# Reading a nanobody interface with Arabidopsis At2g22870

The target is the EngB-type G domain of At2g22870, a GTP-binding protein from Arabidopsis thaliana. The nanobody's site combines strands, loops and flanking helices, mixing hydrophobic surface with charged side chains.

Target sequence: DRPEIAILGRSNVGKSSLINCLVRKKEVALTSKKPGKTQLINHFLVNKSWYIVDLPGYGFAKVSDAAKTDWSAFTKGYFLNRDSLVCVLLLIDASVPPQKIDLDCANWLGRNNVPMTFVFTKCDKMKATKGKRPDENIKAFQQIIRENFKVHPPWILTSSVSGLGRDELLLHMSQLRNY

Starting nanobody: EVQLLESGGGEVQPGGSLRLSCAASGFTFSSSQMSWYRQAPGKQREWVSEIDKYDFTLYAESVKGRFTISRDNAKNTLYLQMSSLRAEDTAVYYCAKAVWSFARRTELHWGQGTLVTVKP

A model of the two together, with the target as the first chain:
């Protein structure tokens, strides 16, 4: 089996745009069915060597009060049980202040020892004079995360519009294979 | 192989300043997350400050406004400028590099440490 790197994030974080930027065009998309469900998960084969796994976004789906989760039980099952999963790229929208749902997701992944890298998206979106700039939002997020982690997870700044961070992210993913 | 060598520790009066250095080799320094930690006598090692490859800096609350982390990628050197030093800053200070691991944990590679003593 080829290594898998999952991409996860809040709805509207720019996940699809980032995936398109990473694979450009003509990458092979493979799909698979969730066990016991009809929903499909897209696998994108990259450089004939590993898969990018496009998981459903969180924050849009209704969740039962009993679950009180930011994301589906299927996605959690994938993270806990998928042997080929090397890392989760947790996408964080840098154009907005830290969101509790993102922080809760990061903390859950950390508590369950799921390897993760933060990928800050939309790093080109804010003008310096309007609202908080992406660097301010990123710093605020990282400070909060640092308080909850013994060792801060790695992070990468990206923009699907400008292509910022594409090559850096691809290099990071290739380095994860040297585990 | 990753090597980290701290220097610049010493004795200083309260309110004084020191600059710590950490010479790094064996990895791509400019793309790494680098941190300072410290360990006071009888205490657990604690995080002090961190700088990433984008030069974003983070500080523990106890040192904010007094310590400044920086790096010089041309010299592969990490710095910690310490000012307004207090007795509670007395500790062995360690340079650290995160090592990413598929084994579900990020581990730290440590230097040997440099002692900072703030006289009572």
């Amino acid at each position: 089996d080829r290594p898998e790197i999952a991409i996860l994030g809040r709805s509207n974080v720019g996940k699809s745009s980032l995936i398109n930027c990473l694979v450009r065009k003509k990458e092979v998309a493979l799909t698979s069915k969730k066990p016991g469900k009809t929903q499909l998960i897209n696998h994108f084969l990259v450089n004939k060597s590993w898969y990018i796994v496009d998981l459903p976004g969180y924050g849009f789906a209704k969740v039962s009060d009993a679950a009180k989760t930011d994301w589906s039980a299927f996605t959690k099952g994938y993270f806990l049980n998928r042997d080929s999963l090397v890392c989760v790229l947790l996408l964080i929208d840098a154009s907005v202040p830290p969101q509790k749902i993102d922080l809760d997701c990061a903390n859950w992944l950390g508590r369950n020892n799921v390897p993760m890298t933060f990928v800050f998206t939309k790093c080109d979106k804010m003008k310096a004079t309007k609202g908080k700039r992406p660097d301010e939002n990123i710093k605020a997020f990282q400070q909060i995360i640092r308080e909850n982690f013994k060792v801060h997870p790695p992070w990468i700044l990206t923009s699907s519009v400008s292509g910022l961070g594409r090559d850096e992210l691809l290099l990071h993913m290739s380095q994860l294979r040297n585990y | 192989e990753v090597q980290l060598l701290e220097s610049g520790g010493g004795e200083v009066q309260p309110g004084g300043s020191l600059r710590l250095s950490c010479a790094a080799s064996g990895f791509t320094f400019s793309s790494s997350q680098m941190s300072w930690y410290r360990q006071a006598p009888g205490k657990q090692r604690e995080w002090v400050s961190e700088i990433d490859k984008y030069d974003f800096t983070l500080y523990a609350e106890s040192v904010k406004g007094r310590f400044t982390i920086s790096r010089d990628n041309a010299k592969n050197t990490l710095y910690l400028q310490m000012s307004s030093l207090r007795a509670e800053d007395t500790a062995v200070y360690y340079c650290a590099k995160a090592v990413w691991s598929f084994a579900r944990r990020t581990e730290l590679h440590w230097g040997q440490g440099t002692l900072v003593t703030v006289k009572p």

All structures and binding effects described here are computed, not measured. Numbering runs sequentially along each chain, with no antibody scheme. Each mutant is made from, and compared with, the best design so far, called the template.

## p.Phe102Gly/p.Thr106Pro

Problem: What happens when CDR3 loses an aromatic ring and gains a proline?

Solution: Predicted binding is improved, and this mutant becomes the template. Gly102 gives up phenylalanine's packing against target Val86 and Tyr179, while Pro106 rests on target Val151 as threonine did. The contacts do not explain the gain. Loop shape may, but neither swap can be credited alone.

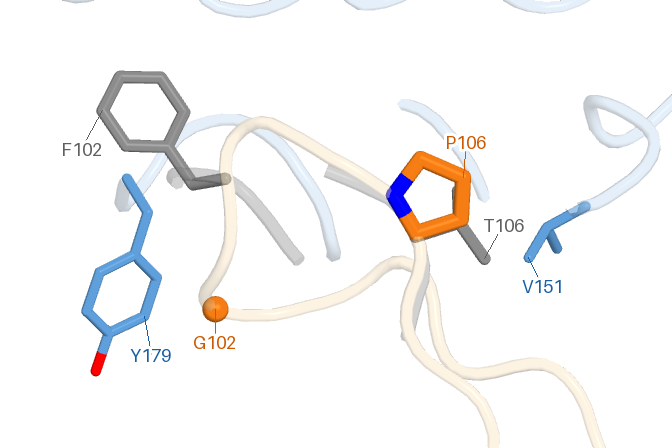
p.Phe102Gly/p.Thr106Pro near target Val151 and Tyr179, with the old binder overlaid on the new pose, old side chains gray, new ones orange and target residues blue. Here and below, any dashes link polar atoms that lie close in one sampled model; the text goes by what most predictions agree on, which may be fewer bonds.

## p.Trp100Tyr

Problem: How does a smaller aromatic residue fare at this CDR3 position?

Solution: The modelled interaction gets stronger, and the swap is kept. Tyr100 preserves packing against target Pro153 and Pro154 and adds a hydrogen bond to the target's His152 backbone. Its ring plausibly fits this proline-rich loop more comfortably.

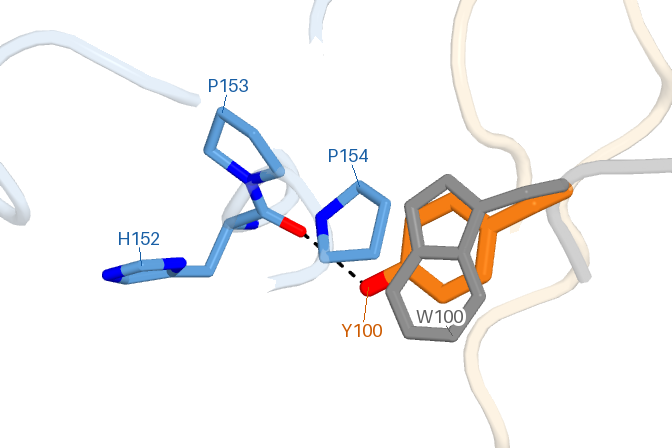
p.Trp100Tyr beside target His152, Pro153 and Pro154.

## p.Ala103Gly

Problem: Does one methyl group in CDR3 matter?

Solution: Its removal is predicted to be neutral, so the template stays. Contact with target Val86 disappears, perhaps offset by a new hydrogen bond from binder Arg104 to the target's Asn113 backbone.

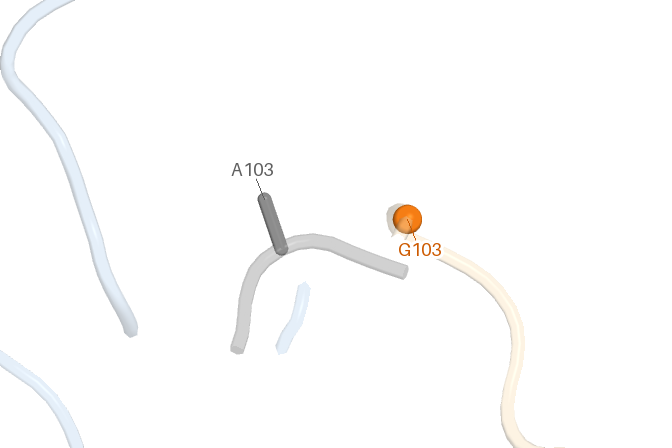
p.Ala103Gly, with the old binder overlaid on the new pose and no target residue close enough to show.

## p.Asp52Val

Problem: What if a CDR2 carboxylate becomes hydrophobic?

Solution: Predicted binding is reduced, and Asp52 stays. Valine still touches target Trp155 but cannot hydrogen-bond to it, and binder Tyr54 loses its bond to target Glu168. This spot appears to need a polar partner.

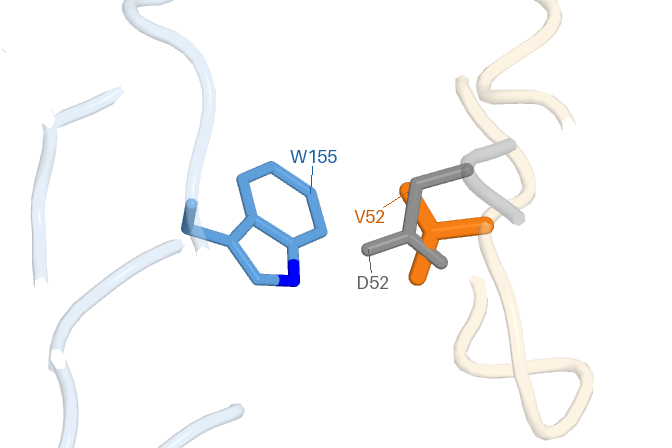
p.Asp52Val against target Trp155.

## p.Gly102Met

Problem: How does a long, flexible side chain compare with glycine in CDR3?

Solution: It is predicted to be probably deleterious and is not kept. Glycine only grazes the target, whereas methionine lies against target Val86 and Leu176 through Tyr179. Meanwhile, binder Glu50 and Leu58 stop packing against target Arg146, which may outweigh that gain.

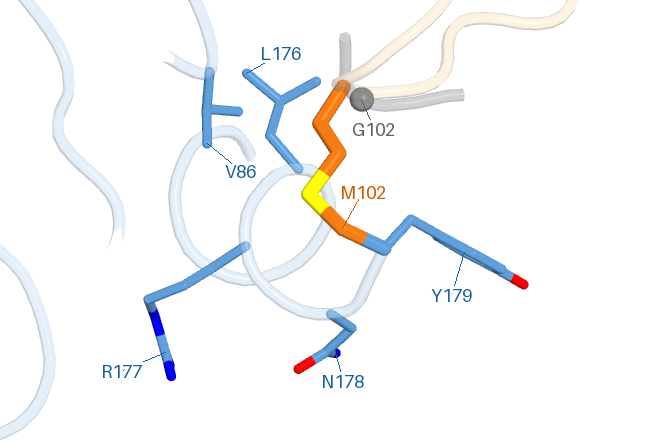
p.Gly102Met among target Val86, Leu176, Arg177, Asn178 and Tyr179.

## p.Thr57Asp/p.Leu58Thr/p.Pro106Ala

Problem: What follows from making CDR2 more polar while removing the CDR3 proline?

Solution: The modelled interaction gets much weaker, and the template stands. Asp57 turns a glancing contact with target Lys139 into a salt bridge, and Ala106 still meets target Val151. However, Thr58 keeps target Gln142 and Gln143 while losing Arg146, and binder Glu61 approaches the like-charged target Glu147. Lost packing, repulsion or a looser CDR3 could each contribute.

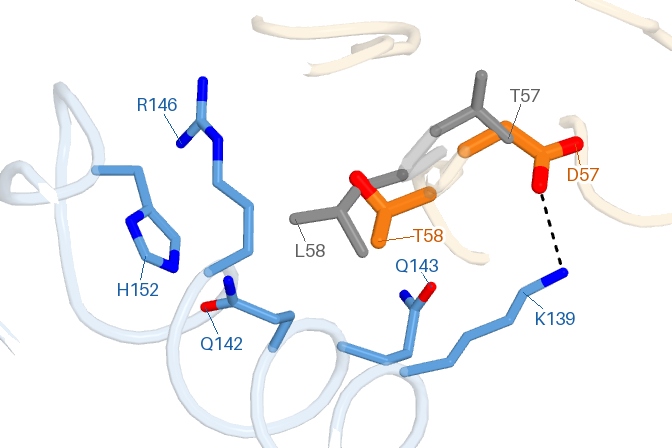
p.Thr57Asp/p.Leu58Thr near target Lys139, Gln142, Gln143 and Arg146.

## p.Gln33Tyr

Problem: What does an aromatic ring do at this CDR1 position?

Solution: Predicted binding is reduced, so glutamine remains. Both residues touch target Trp155, and tyrosine also bonds to its backbone and reaches target His152 and Pro154. Yet binder Glu50 and Leu58 lose packing against target Arg146, suggesting that the ring displaces its neighbors.

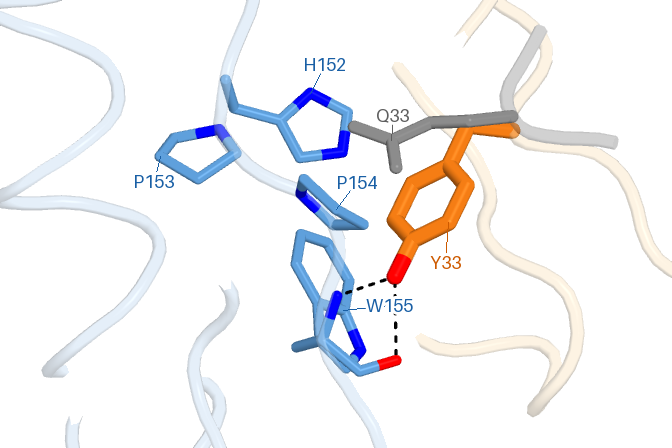
p.Gln33Tyr alongside target His152 through Trp155.

## p.Lys53Arg/p.Ala103Gly

Problem: What happens when a charge-preserving CDR2 swap accompanies glycine in CDR3?

Solution: The pair is predicted to be deleterious and is dropped. Arg53 retains the salt bridge to target Glu168 and adds packing there, while Gly103 only brushes target Val86. Packing around target Arg146 also thins. Since p.Ala103Gly alone is neutral, suspicion falls on arginine or the combination.

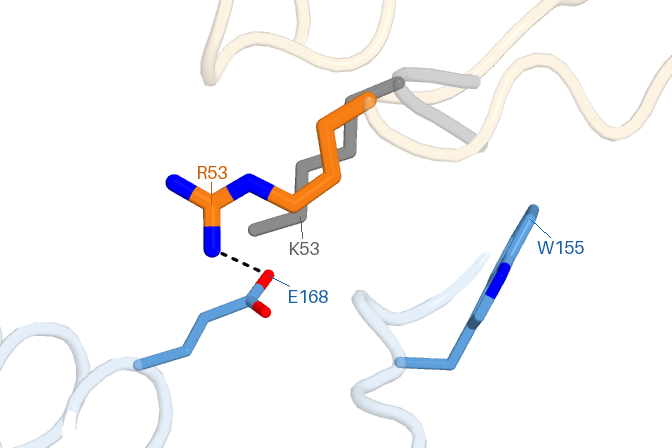
p.Lys53Arg near target Trp155 and Glu168.

## p.Gln33Leu/p.Phe56Ile/p.Arg105Asn

Problem: What is the effect of one swap in each CDR?

Solution: Predicted binding is slightly improved, and all three enter the template. Leu33 keeps contact with target Trp155, a reasonable partner for a hydrophobic side chain. Ile56 holds target Ile138 and trades Asp135 for Lys139, while Asn105 loses arginine's hydrogen bond to target Asn113. Their contributions cannot be separated.

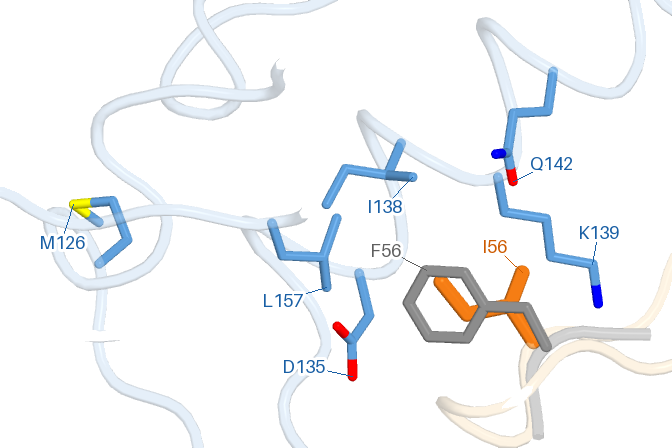
p.Phe56Ile near target Asp135, Ile138 and Lys139.

## p.Tyr54Leu/p.Tyr100Met

Problem: How do nonaromatic hydrophobic residues compare with tyrosines in CDR2 and CDR3?

Solution: Predicted binding is greatly reduced, and neither swap is kept. In the template, Tyr54 hydrogen-bonds to target Glu168 and the Leu157 backbone, and Tyr100 to the target's His152 backbone. Neither replacement side chain can donate such bonds, but the mutant cannot be placed reliably, so this explanation is tentative.

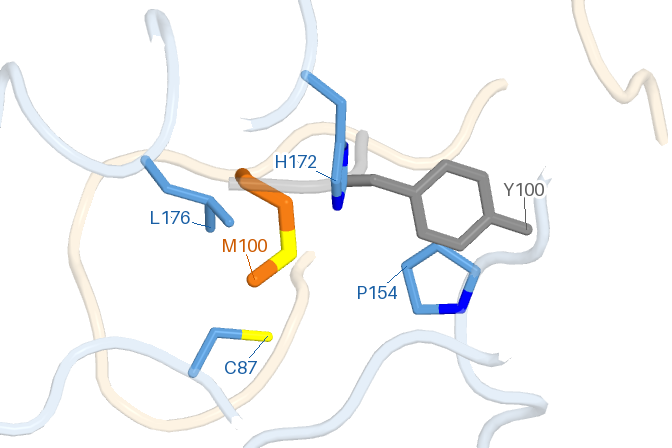
p.Tyr100Met near target Cys87, Pro154, His172 and Leu176, with the old binder overlaid on the new pose.

## p.Tyr100Trp

Problem: How does tryptophan fare on returning to CDR3 in this template?

Solution: The modelled interaction gets weaker, so Tyr100 stays. Tryptophan also bonds to the target's His152 backbone here and packs more broadly, from His152 to Pro154. That hydrogen bond alone therefore cannot explain tyrosine's advantage, although size or geometry might.

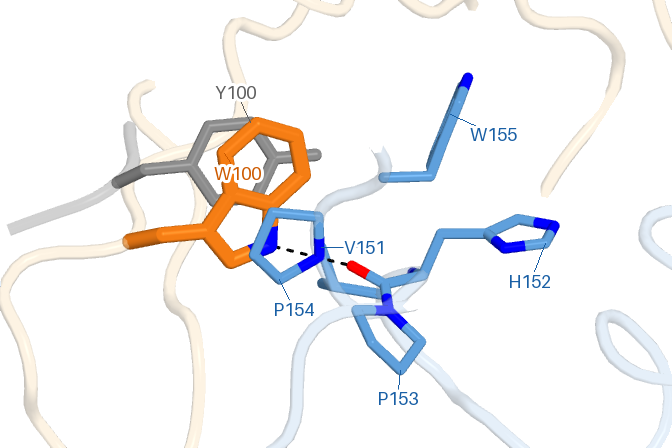
p.Tyr100Trp beside target Val151 through Trp155.

## p.Glu50Ser/p.Lys53His

Problem: What comes of replacing two charged CDR2 residues?

Solution: Predicted binding is essentially unchanged, and the template is retained. Ser50 loses the salt bridge to target Arg146, and His53 replaces the bridge to target Glu168 with a hydrogen bond. These charge pairs may barely repay the cost of shedding water, or new contacts elsewhere may compensate.

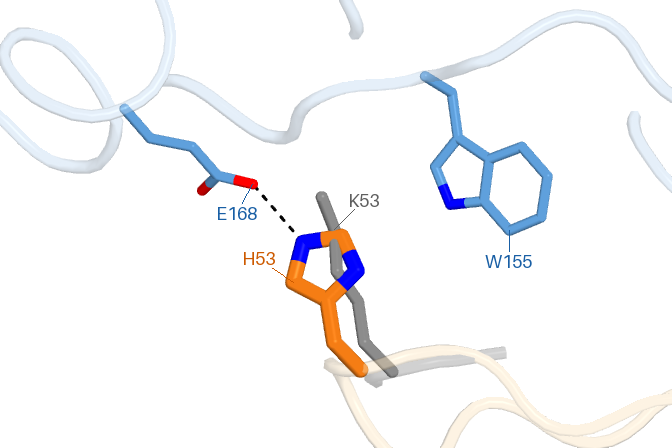
p.Lys53His near target Trp155 and Glu168.

## p.Tyr100Trp/p.Arg104Trp

Problem: What do two tryptophans do in CDR3?

Solution: Together they are predicted to be deleterious, and both are dropped. Trp100 keeps the bond to the target's His152 backbone. Trp104 meets target Asn113 and Pro115, where arginine had no lasting contact, but this does not rescue a mutant carrying the unfavorable Trp100.

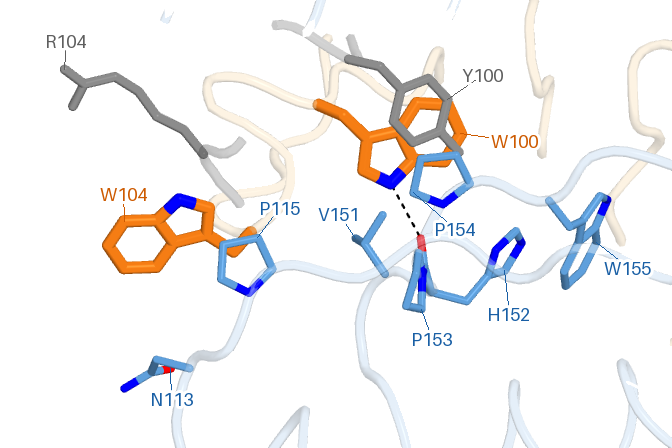
p.Tyr100Trp/p.Arg104Trp with target Asn113, Pro115 and Val151 through Trp155.

## p.Tyr59His/p.Tyr100Ile

Problem: What if histidine and isoleucine replace tyrosines in CDR2 and CDR3?

Solution: The modelled interaction gets far weaker, so both tyrosines stay. No trustworthy binding arrangement emerges. Tyr59 bonds to target Gln143 through its own backbone, which histidine could also do, whereas isoleucine lacks Tyr100's ring and hydroxyl. Position 100 is the likelier cause, though it is not isolated.

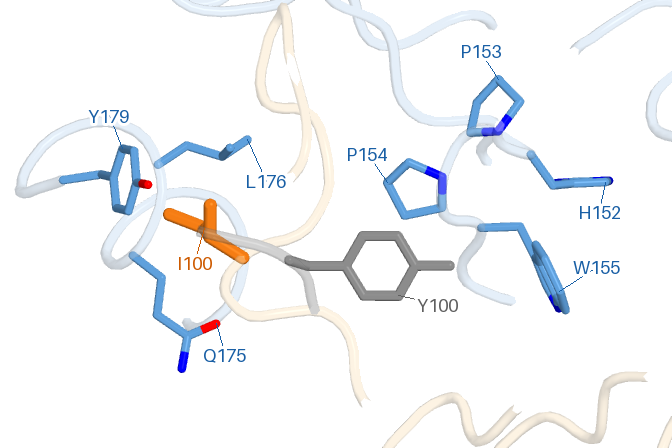
p.Tyr100Ile near target His152 through Trp155, Leu176 and Tyr179.

## p.Gly102Leu

Problem: How does a branched hydrophobic residue compare with the CDR3 glycine?

Solution: It is predicted to be neutral, and glycine remains. Leucine settles against target Cys87, His172 and Met173, whereas glycine skims target Leu176 and Tyr179. As with methionine, extra contact here brings no evident benefit.

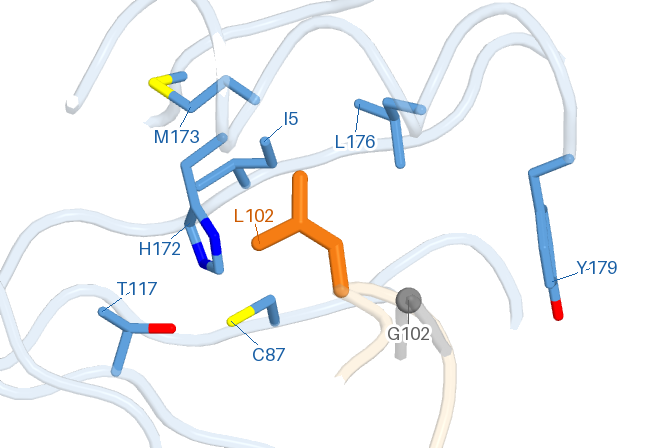
p.Gly102Leu among target Cys87, His172, Met173, Leu176 and Tyr179.

## p.Ser101Arg

Problem: What does a long, positive side chain do in place of this CDR3 serine?

Solution: The swap is predicted to be beneficial and joins the template. Serine scarcely reaches target Tyr179, but arginine lies against it, possibly exploiting the attraction between a cation and an aromatic ring. Binder Thr57 also gains hydrogen bonds to target Lys139, and binder Ala103 meets target Cys87.

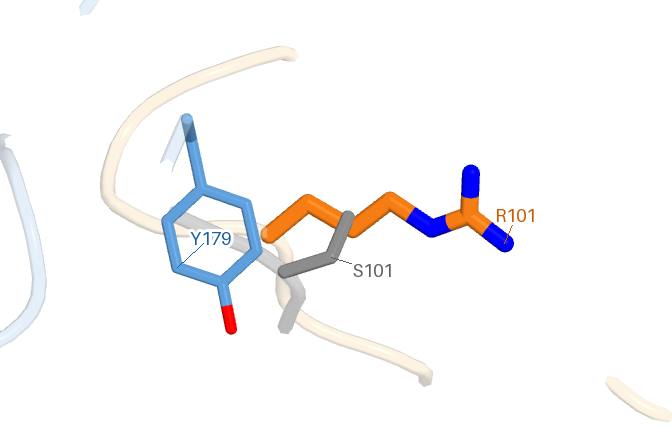
p.Ser101Arg beside target Tyr179.

## p.Tyr59Thr/p.Arg101Ile

Problem: How do beta-branched residues fare at these CDR2 and CDR3 positions?

Solution: Predicted binding is slightly reduced, leaving the template in place. Thr59 keeps the backbone bond to target Gln143, and Ile101 still touches target Tyr179. A backbone hydrogen bond between binder Ala103 and target Met116 disappears, which may explain the small cost.

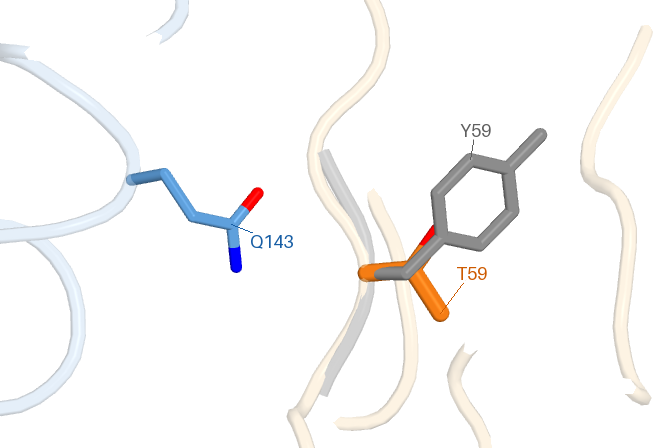
p.Tyr59Thr beside target Gln143.

## What this target wants

The best design carries p.Gln33Leu/p.Phe56Ile/p.Trp100Tyr/p.Ser101Arg/p.Phe102Gly/p.Arg105Asn/p.Thr106Pro. Its predicted binding is greatly improved over the start, and its interface is modelled with confidence.

Final nanobody: EVQLLESGGGEVQPGGSLRLSCAASGFTFSSSLMSWYRQAPGKQREWVSEIDKYDITLYAESVKGRFTISRDNAKNTLYLQMSSLRAEDTAVYYCAKAVYRGARNPELHWGQGTLVTVKP

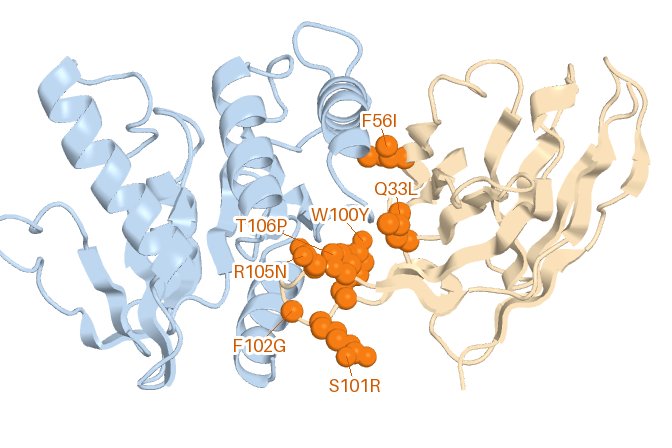
The final complex, with the target pale blue, the binder pale orange and side chains that differ from the start as orange spheres.

The predictions favor a binder centered on the target's His152 to Leu157 stretch. Binder position 100 prefers tyrosine to tryptophan, and position 52 prefers hydrogen-bonding aspartate to valine. Binder Tyr54 supplies further hydrogen bonds, while a medium-sized residue at 33 suits target Trp155.

Around this center, the favored design sets binder Tyr37, Trp47 and Leu58 against target Arg146, binder Arg101 against target Tyr179, and binder Pro106 and Leu108 against target Val151. The salt bridges from binder positions 50 and 53 appear replaceable.

The predictions argue against a bulky ring at 33, against combinations that remove Tyr100, and against enlarging position 102 merely to add contact. Several weaker mutants also loosen packing around target Arg146, so weigh each new contact against what the rest of the interface gives up.